# Substitutions in an antibody Fv against a TetR-like protein

The target is a TetR-like C-terminal domain-containing protein from Enterobacterales.

Target sequence: MKGPDFSGAASLEEELTHRMTYLFHVWRDTPAGKVFTGLLIEMQSTPEAIERFRTEALIPRRIESTEIFERAKIRGEIDLETKISALLDLLYGWSWYRLLTGNLACDDDFNSTIRLIARAGRGD

Starting Fv, numbered sequentially along each chain: VH: EVQLVESGGGLVQPGGSLRLSCAASGYNILLNYMHWVRQAPGKGLEWVGMIDPYKGTTRFNPNFKDRFTISADTSKNTAYLQMNSLRAEDTAVYYCATPAPSSYSLGYWGQGTLVTVSS VL: DIQMTQSPSSLSASVGDRVTITCKSSQSIIPLLFLDSTLAWYQQKPGKAPKLLIYWAFFLNSGVPSRFSGSGSGTDFTLTISSLQPEDFATYYCQQSSYYSSTFGQGTKVEIK

Predicted complex (target, then binder):
């Protein structure tokens, strides 16, 4: 697959689009989507499984995801006061919704949702 | 265009210290991690560590954590690798590298600087 | 820590050959969420810095010829050169990268037969 050519720094929208396109491809075109769906379902059965998921998978990835939005703050694309945790909840929640409802197309609605999330931290 | 230029390599005695520099141009180092990777003569690539120049946080290959430190001076757009207690096995070409946009993969590399540790 | 093992350590091939290099990780590299551990392939010629060929296991870096492709998931990954060209004789490295750390494979040297 060809990757995009970012001459210099990518915008927040471009970075999120590329990363989510990758994730949707993997979930759709490899066993990873079924494995993750199974994990999400199974962890609901015990508090210990939820805690392991939170500490071993979710928290580390949210720290990393936070840095993407922090760099966008440095570039001036979103306000310094923006609640990044809320944007991550929207991004993760939306992507899991798409996975669990069987809609992993990178279509116009996919692009529009990412644009909304990327623009949500703009000032005013 | 992104350019990374390493400097500060040379000959040093065992137990000595050396500071390498990685000067970036066409790219603001605040925008992503800076990595150090080394390659001993005739050997493969070995990841040394990285720094987030914005936060100052570092991560290391465990083999180097106690002897090497990584720092950055964002006003000079430069990252540094401080190497202490050098040993003969630290003889290598040292590269700095930065990820391509939107990936952890090292899309931009410097030319490397040679460090030789010998009596 | 994740270990990366490449196979073969070296190979000899002729121009036009299909070349396959494998890389095996000691732990699964399966993206479950937005930003997971990833796999990349690099080419290195003597006296030169490595050049990124493929990132995220599948994606060609800008300017890389389409004869290069990456595949695999979980623990097993493959770099394929569909028709070897004279400029492709080099050493190839895989790399696992994550937020916390990175590991290179030991390298595969591709030589002229």
């Amino acid at each position: 697959m060809k990757g995009p050519d970012f001459s210099g720094a990518a915008s927040l929208e471009e970075e999120l689009t590329h990363r989510m396109t990758y994730l949707f491809h993997v979930w759709r075109d490899t066993p990873a989507g079924k494995v993750f769906t199974g994990l999400l379902i199974e962890m609901q059965s015990t508090p210990e499984a939820i805690e392991r998921f939170r500490t071993e998978a979710l928290i580390p990835r949210r720290i990393e995801s936070t840095e993407i939005f922090e760099r966008a703050k440095i570039r001036g694309e979103i306000d310094l006061e923006t609640k990044i945790s809320a944007l991550l909840d929207l991004l993760y929640g939306w992507s899991w919704y798409r996975l669990l409802t069987g809609n992993l197309a990178c279509d116009d609605d996919f692009n529009s949702t990412i644009r909304l999330i990327a623009r949500a931290g703009r000032g005013d | 265009e992104v350019q990374l230029v390493e400097s500060g390599g040379g000959l040093v005695q065992p137990g000595g210290s050396l500071r390498l520099s990685c000067a970036a141009s066409g790219y603001n180092i605040l925008l992503n991690y800076m990595h150090w990777v080394r390659q001993a003569p005739g050997k493969g690539l070995e990841w040394v560590g990285m720094i987030d120049p914005y936060k100052g946080t570092t991560r290391f290959n465990p083999n180097f954590k106690d002897r090497f430190t990584i720092s950055a001076d964002t006003s000079k757009n430069t990252a540094y690798l401080q190497m202490n207690s050098l040993r003969a096995e630290d003889t290598a070409v040292y590269y700095c590298a930065t990820p391509a946009p939107s990936s952890y993969s090292l899309g931009y590399w410097g030319q490397g600087t040679l460090v030789t540790v010998s009596s | 820590d994740i270990q990366m093992t490449q196979s073969p350590s070296s190979l000899s091939a002729s121009v036009g050959d299909r070349v396959t290099i494998t890389c095996k990780s000691s732990q699964s590299i399966i993206p479950l969420l937005f930003l997971d551990s990833t796999l990349a392939w690099y080419q290195q010629k003597p006296g030169k810095a490595p050049k990124l060929l493929i990132y995220w296991a599948f994606f060609l870096n800008s300017g890389v010829p389409s004869r290069f492709s990456g595949s695999g998931s979980g623990t097993d990954f493959t770099l394929t050169i569909s028709s070897l060209q004279p400029e492709d004789f080099a050493t190839y490295y895989c790399q696992q990268s994550s937020y916390y750390s990175s590991t290179f494979g030991q390298g595969t040297k591709v030589e002229i037969k």

All structures and outcomes here come from a model that predicts and scores interfaces, with nothing measured in a laboratory.

## Mutant 1

What happens with light Pro31Gly and Phe34Leu, both in CDR-L1?

Prediction: Binding is expected to weaken, so the starting design remains the baseline. Light Phe34 nestles among target residues including Leu16, Met20, Ile68, Leu91 and Tyr92, whereas leucine holds only Met20 and Tyr92. Light Pro31 rests against target Tyr22 and Val26, but glycine merely grazes Val26. Lost hydrophobic packing probably outweighs the heavy chain's new bonds to target Arg71.

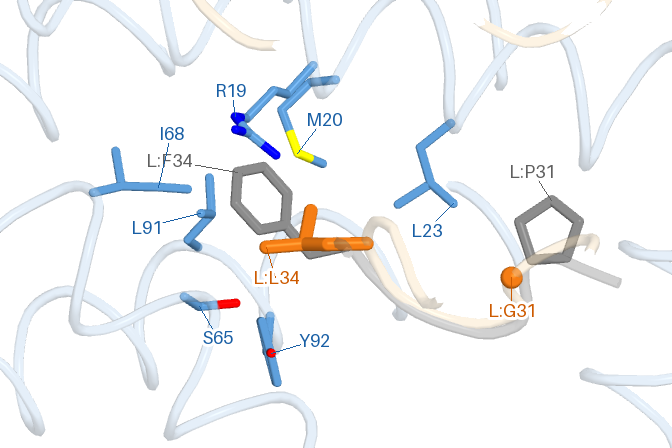
Light Phe34Leu and Pro31Gly are shown with target Met20, Ile68 and Tyr92, with old side chains gray, new ones orange and target residues blue. Here and below, any dashes link polar atoms that lie close in one sampled model; a bond that most other predictions lack is treated as absent in the text.

## Mutant 2

Suppose the same loop takes light Leu33Phe and Leu35Phe instead?

Prediction: This is a better predicted binder, and it becomes the baseline. Light Phe33 keeps leucine's contacts with target Phe36, Leu58, Arg61 and Trp96 and adds Trp27, Phe53, Ala57 and Tyr92. Light Phe35 retains target Arg19 and reaches Ile68. The rings plausibly fill this aromatic-rich region more fully, though neither is tested alone.

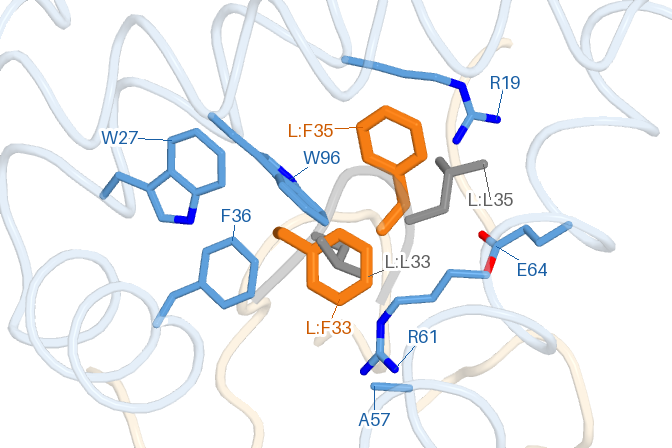
Light Leu33Phe and Leu35Phe appear with target Arg19, Trp27, Phe36 and Trp96.

## Mutant 3

What do heavy Ser102Gly and Tyr104Arg do in CDR-H3?

Prediction: Predicted binding is essentially unchanged, and neither is kept. Heavy Ser102 only brushes the target, while glycine makes a backbone hydrogen bond to target Arg19. Heavy Arg104 replaces tyrosine's hydrogen bond and packing against target Glu64 with a salt bridge. These gains and losses may cancel.

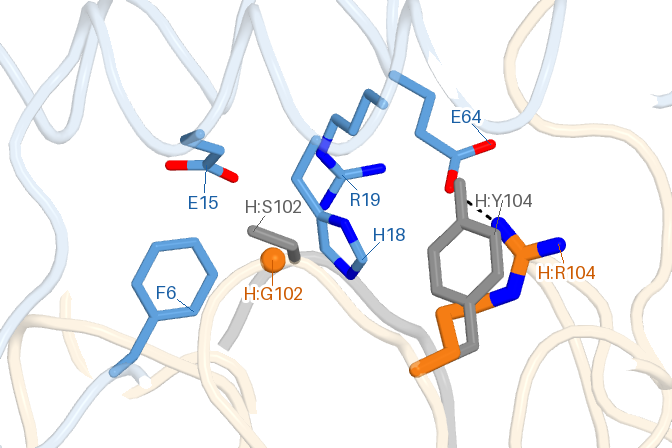
Heavy Ser102Gly and Tyr104Arg appear with target Arg19 and Glu64.

## Mutant 4

How do light Leu32Gln, Phe35Gly, Leu60Asn and Tyr99His fare together?

Prediction: The mutant is inferior by the score, and the baseline stands. Light Gln32 loses the backbone hydrogen bond to target Trp27, and light Asn60 the one to target Gly3. Light Gly35 has no side chain to reach target Ile68, while light His99 gives up target Ile63. The cost may be spread across all these sites.

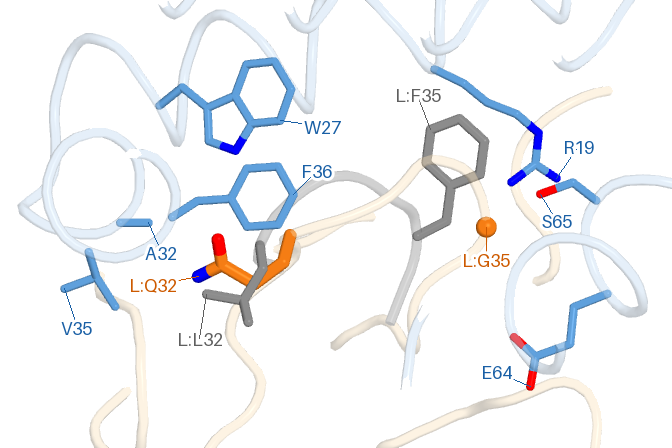
Light Leu32Gln and Phe35Gly appear with target Arg19, Trp27 and Phe36.

## Mutant 5

What about heavy Tyr33Trp and Ser102Gly with light Phe58Asp and Phe59Tyr?

Prediction: Predicted binding is improved, and all four enter the baseline. In CDR-L2, light Asp58 keeps the backbone pairing with target Met1 and adds a hydrogen bond to target His25, which a phenyl ring cannot offer. Light Tyr59 also gains contact with that histidine. Heavy Trp33 preserves the hydrogen bond to target Glu67, and heavy Gly102, like serine, makes only glancing contact. Engaging target His25 is a plausible explanation, but no substitution is isolated.

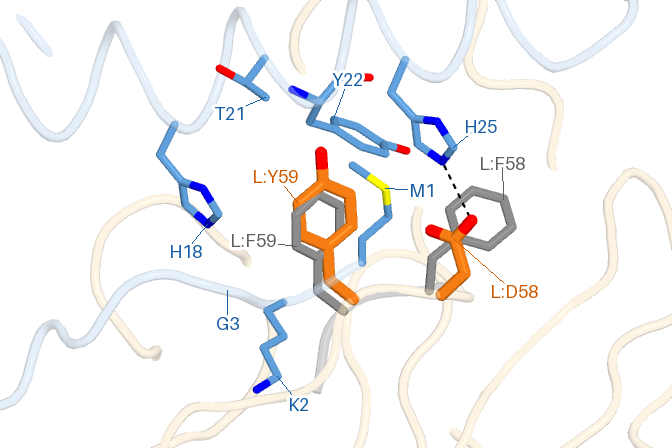
Light Phe59Tyr and Phe58Asp appear with target Met1, Tyr22 and His25.

## Mutant 6

What follows from heavy Tyr104Phe with light Tyr59Thr?

Prediction: The pair is predicted to weaken binding greatly and is dropped. It removes the hydroxyl likely bonding to target Glu64 and the ring lying against target Met1, His18, Tyr22 and His25. The Fv docks differently, with heavy Phe104 beside target Pro31, Ala32 and Val35, and light Thr59 hydrogen-bonded to target Arg52. One or both tyrosines may help hold the original orientation.

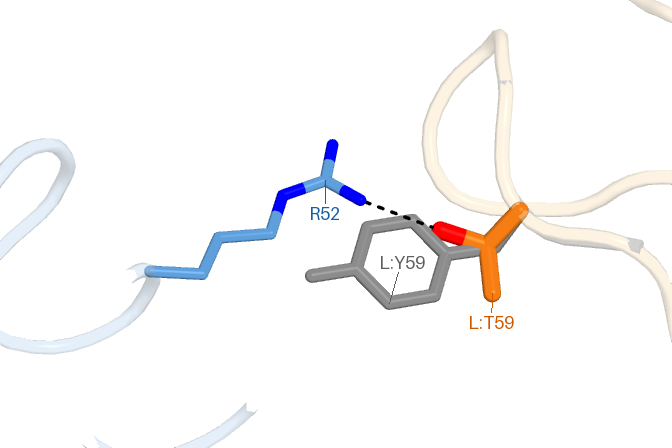
Light Tyr59Thr appears with target Arg52, the old binder overlaid on the new pose.

## Mutant 7

And if heavy Tyr104Phe comes with light Phe35Asp?

Prediction: This mutant is predicted to bind far worse, so the baseline holds. Heavy Tyr104 ordinarily bonds to target Glu64, and light Phe35 lies against target Arg19, Glu64, Ser65 and Ile68. The mutant cannot be placed reliably, so repulsion between the aspartate and target Glu64 is only a conjecture.

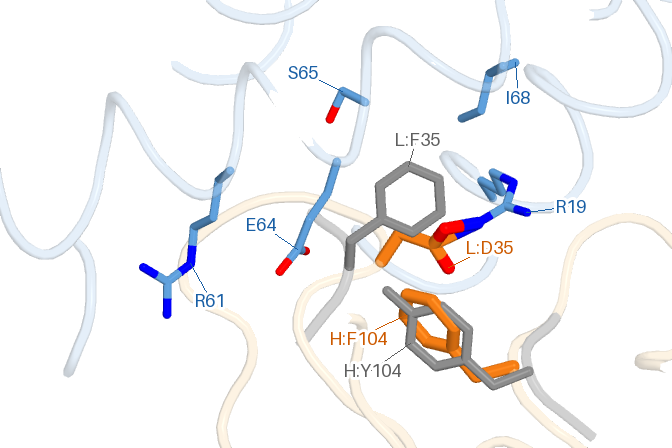
Light Phe35Asp and heavy Tyr104Phe appear with target Arg19, Glu64 and Ile68.

## Mutant 8

How does the Fv respond to heavy Gly102Lys and Tyr108Arg plus light Phe33Tyr and Leu60Tyr?

Prediction: Predicted binding is sharply reduced, and none is kept. Light Tyr33 loses packing against target Trp27, Phe53, Leu58, Tyr92 and Trp96, perhaps because its hydroxyl is costly to bury. Light Tyr60 abandons the backbone bonds to target Met1 and Gly3. Heavy Lys102 gains contact with target Ala10, Glu14 and His18, and heavy Arg108 bonds to the backbone of target Gly8, apparently without compensating.

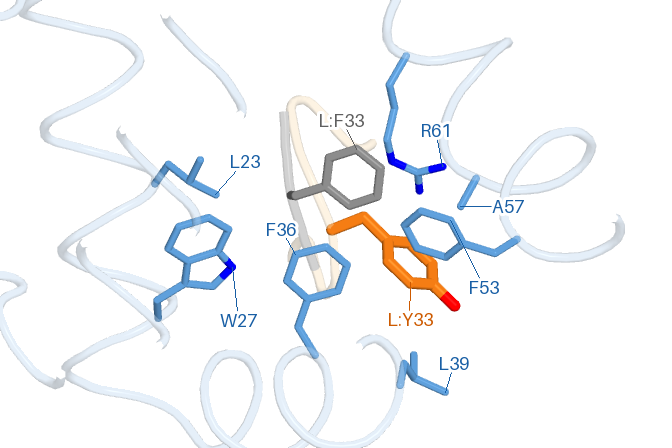
Light Phe33Tyr appears with target Trp27, Phe36 and Phe53.

## Mutant 9

What would you expect from light Leu32Ile and Phe35Asn?

Prediction: Modelled binding stays about level, and the baseline is retained. Light Ile32 preserves the backbone bond to target Trp27. Light Asn35 exchanges ring packing for hydrogen bonds to target Arg19 and Ser65, suggesting that a neutral polar side chain can also serve here.

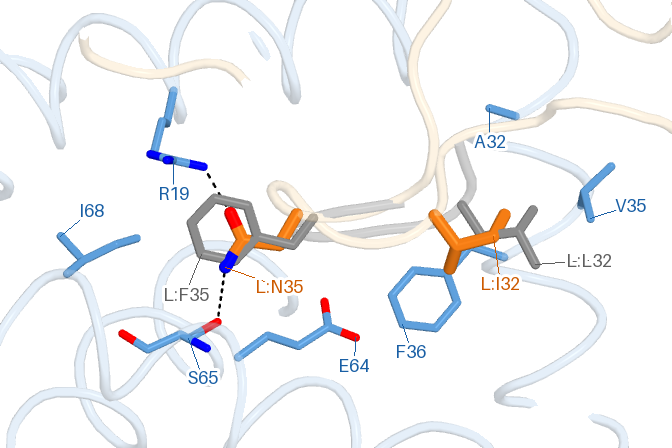
Light Leu32Ile and Phe35Asn appear with target Arg19, Phe36 and Ser65.

## Mutant 10

Where do heavy Asn32Glu and light Leu32Tyr lead?

Prediction: They give a much poorer predicted binder and are set aside. Heavy residue 32 only skims target Arg71 in either form. Light Tyr32 reaches target Leu39 but loses Ala32 and the backbone bond to Trp27. The bulky ring may displace the loop, though these contacts hardly explain so large a drop.

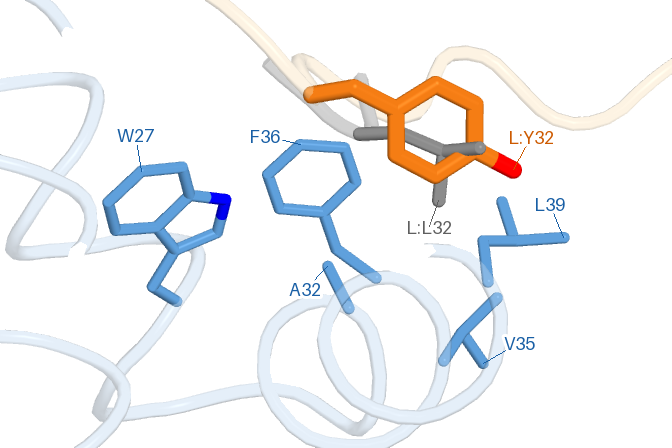
Light Leu32Tyr appears with target Trp27, Ala32 and Leu39.

## Mutant 11

What if the charges change through heavy Asp52Asn and Tyr104Arg?

Prediction: The pair is predicted to strengthen binding and joins the baseline. Heavy Asp52, in CDR-H2, forms a salt bridge with target Arg71 but sits near the like charge of target Glu67. Asparagine gives up that bridge and hydrogen-bonds to the glutamate. Heavy Arg104 again pairs with target Glu64. Since mutant 3 includes this arginine without a gain, relieved repulsion seems the likelier cause, although the backgrounds differ.

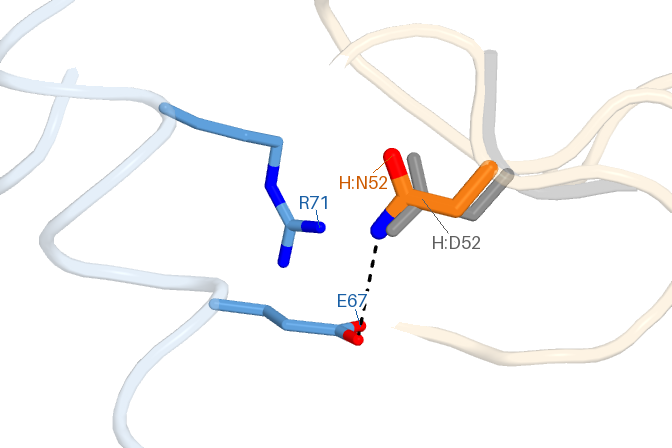
Heavy Asp52Asn appears with target Glu67 and Arg71.

## Mutant 12

What is the effect of heavy Leu30Lys with light Ser37Asn?

Prediction: The score is about the same, and neither is adopted. Heavy Lys30 touches target Ile74 as leucine does, presumably through its hydrocarbon stem. Light residue 37 has no consistent target partner before or after.

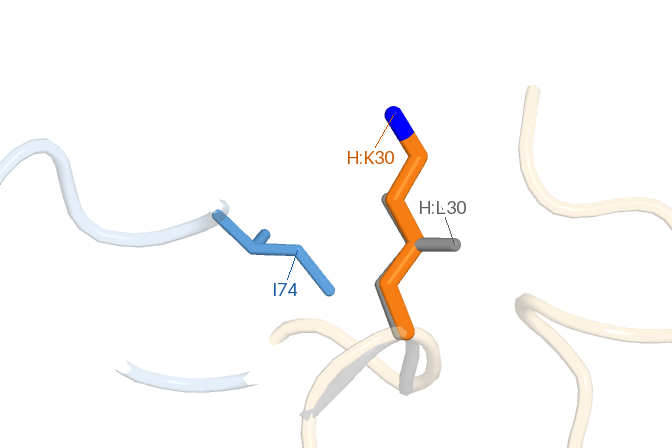
Heavy Leu30Lys appears with target Ile74.

## Mutant 13

How about heavy Tyr54Phe and Pro101Ile alongside light Asp58Arg and Tyr99Trp?

Prediction: This combination is far inferior by the score and is discarded. Heavy Phe54 retains target Glu70 and Ile74, but heavy Ile101 loosens the contact with target Phe6. Light Arg58 loses the hydrogen bonds to target Met1 and His25, and light Trp99 the one to target Glu67. These losses probably add up, in unknown proportions.

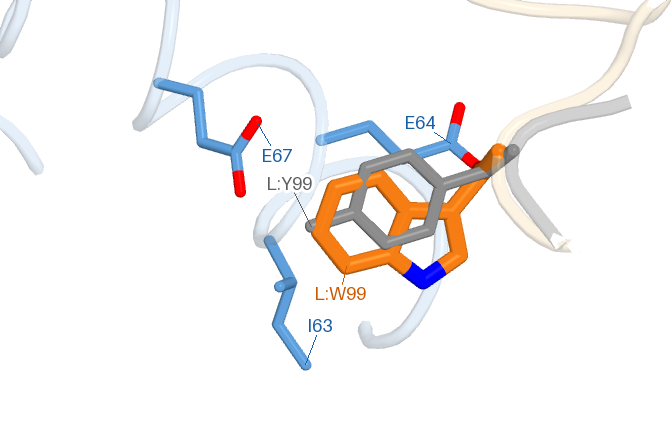
Light Tyr99Trp appears with target Ile63, Glu64 and Glu67.

## Mutant 14

What comes of light Phe35Glu and Trp56His?

Prediction: Predicted binding is reduced, leaving the baseline in place. Light Glu35 hydrogen-bonds to target Ser65 and Tyr92, but loses packing against Arg19 and Ile68 and sits beside acidic Glu64. Light His56 keeps target Tyr22 while losing His18 and Arg19. Charge repulsion and a smaller aromatic surface may both contribute.

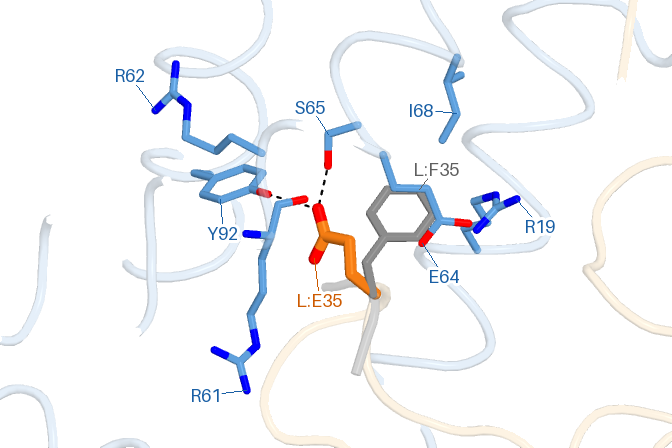
Light Phe35Glu appears with target Glu64, Ser65 and Tyr92.

## What does this target want?

The best design is mutant 11, with a confidently modelled interface and far better predicted binding than the start. It carries heavy Tyr33Trp, Asp52Asn, Ser102Gly and Tyr104Arg, and light Leu33Phe, Leu35Phe, Phe58Asp and Phe59Tyr.

Final sequence: VH: EVQLVESGGGLVQPGGSLRLSCAASGYNILLNWMHWVRQAPGKGLEWVGMINPYKGTTRFNPNFKDRFTISADTSKNTAYLQMNSLRAEDTAVYYCATPAPGSRSLGYWGQGTLVTVSS VL: DIQMTQSPSSLSASVGDRVTITCKSSQSIIPLFFFDSTLAWYQQKPGKAPKLLIYWADYLNSGVPSRFSGSGSGTDFTLTISSLQPEDFATYYCQQSSYYSSTFGQGTKVEIK

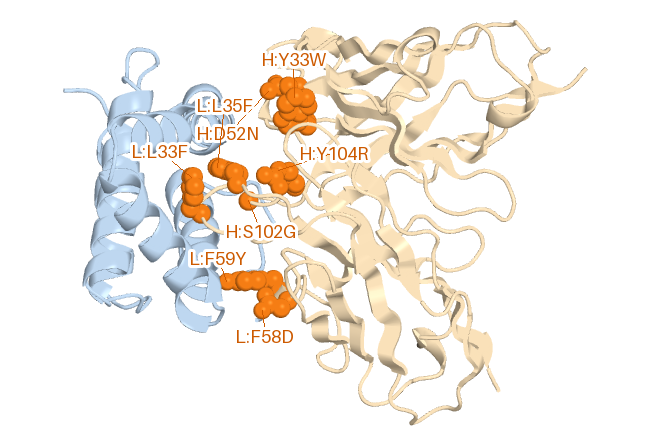
The final complex shows the target in pale blue, the binder in pale orange and the substituted side chains as orange spheres.

The predictions favor a hydrophobic CDR-L1, with light Phe33 and Phe34 set against the target's helices. Light 32 suits leucine or isoleucine, which preserve the backbone bond to target Trp27, and light 35 accepts phenylalanine or asparagine. In CDR-L2, they favor large aromatics at light 56 and 59 against target His18 and Tyr22, aspartate at light 58 for target His25, and leucine at light 60, whose backbone pairs with the target's N-terminus.

Around target Glu64 and Glu67, the preferred partners are hydrogen-bond donors or cations: heavy Trp33, Asn52 and Arg104, and light Tyr99.

The predictions discourage shrinking light 31, 34, 56 or 59, placing glycine or an acid at light 35, putting tyrosine at light 32 or 33, and using phenylalanine at heavy 104. Because every mutant combines substitutions, each of these preferences remains an inference.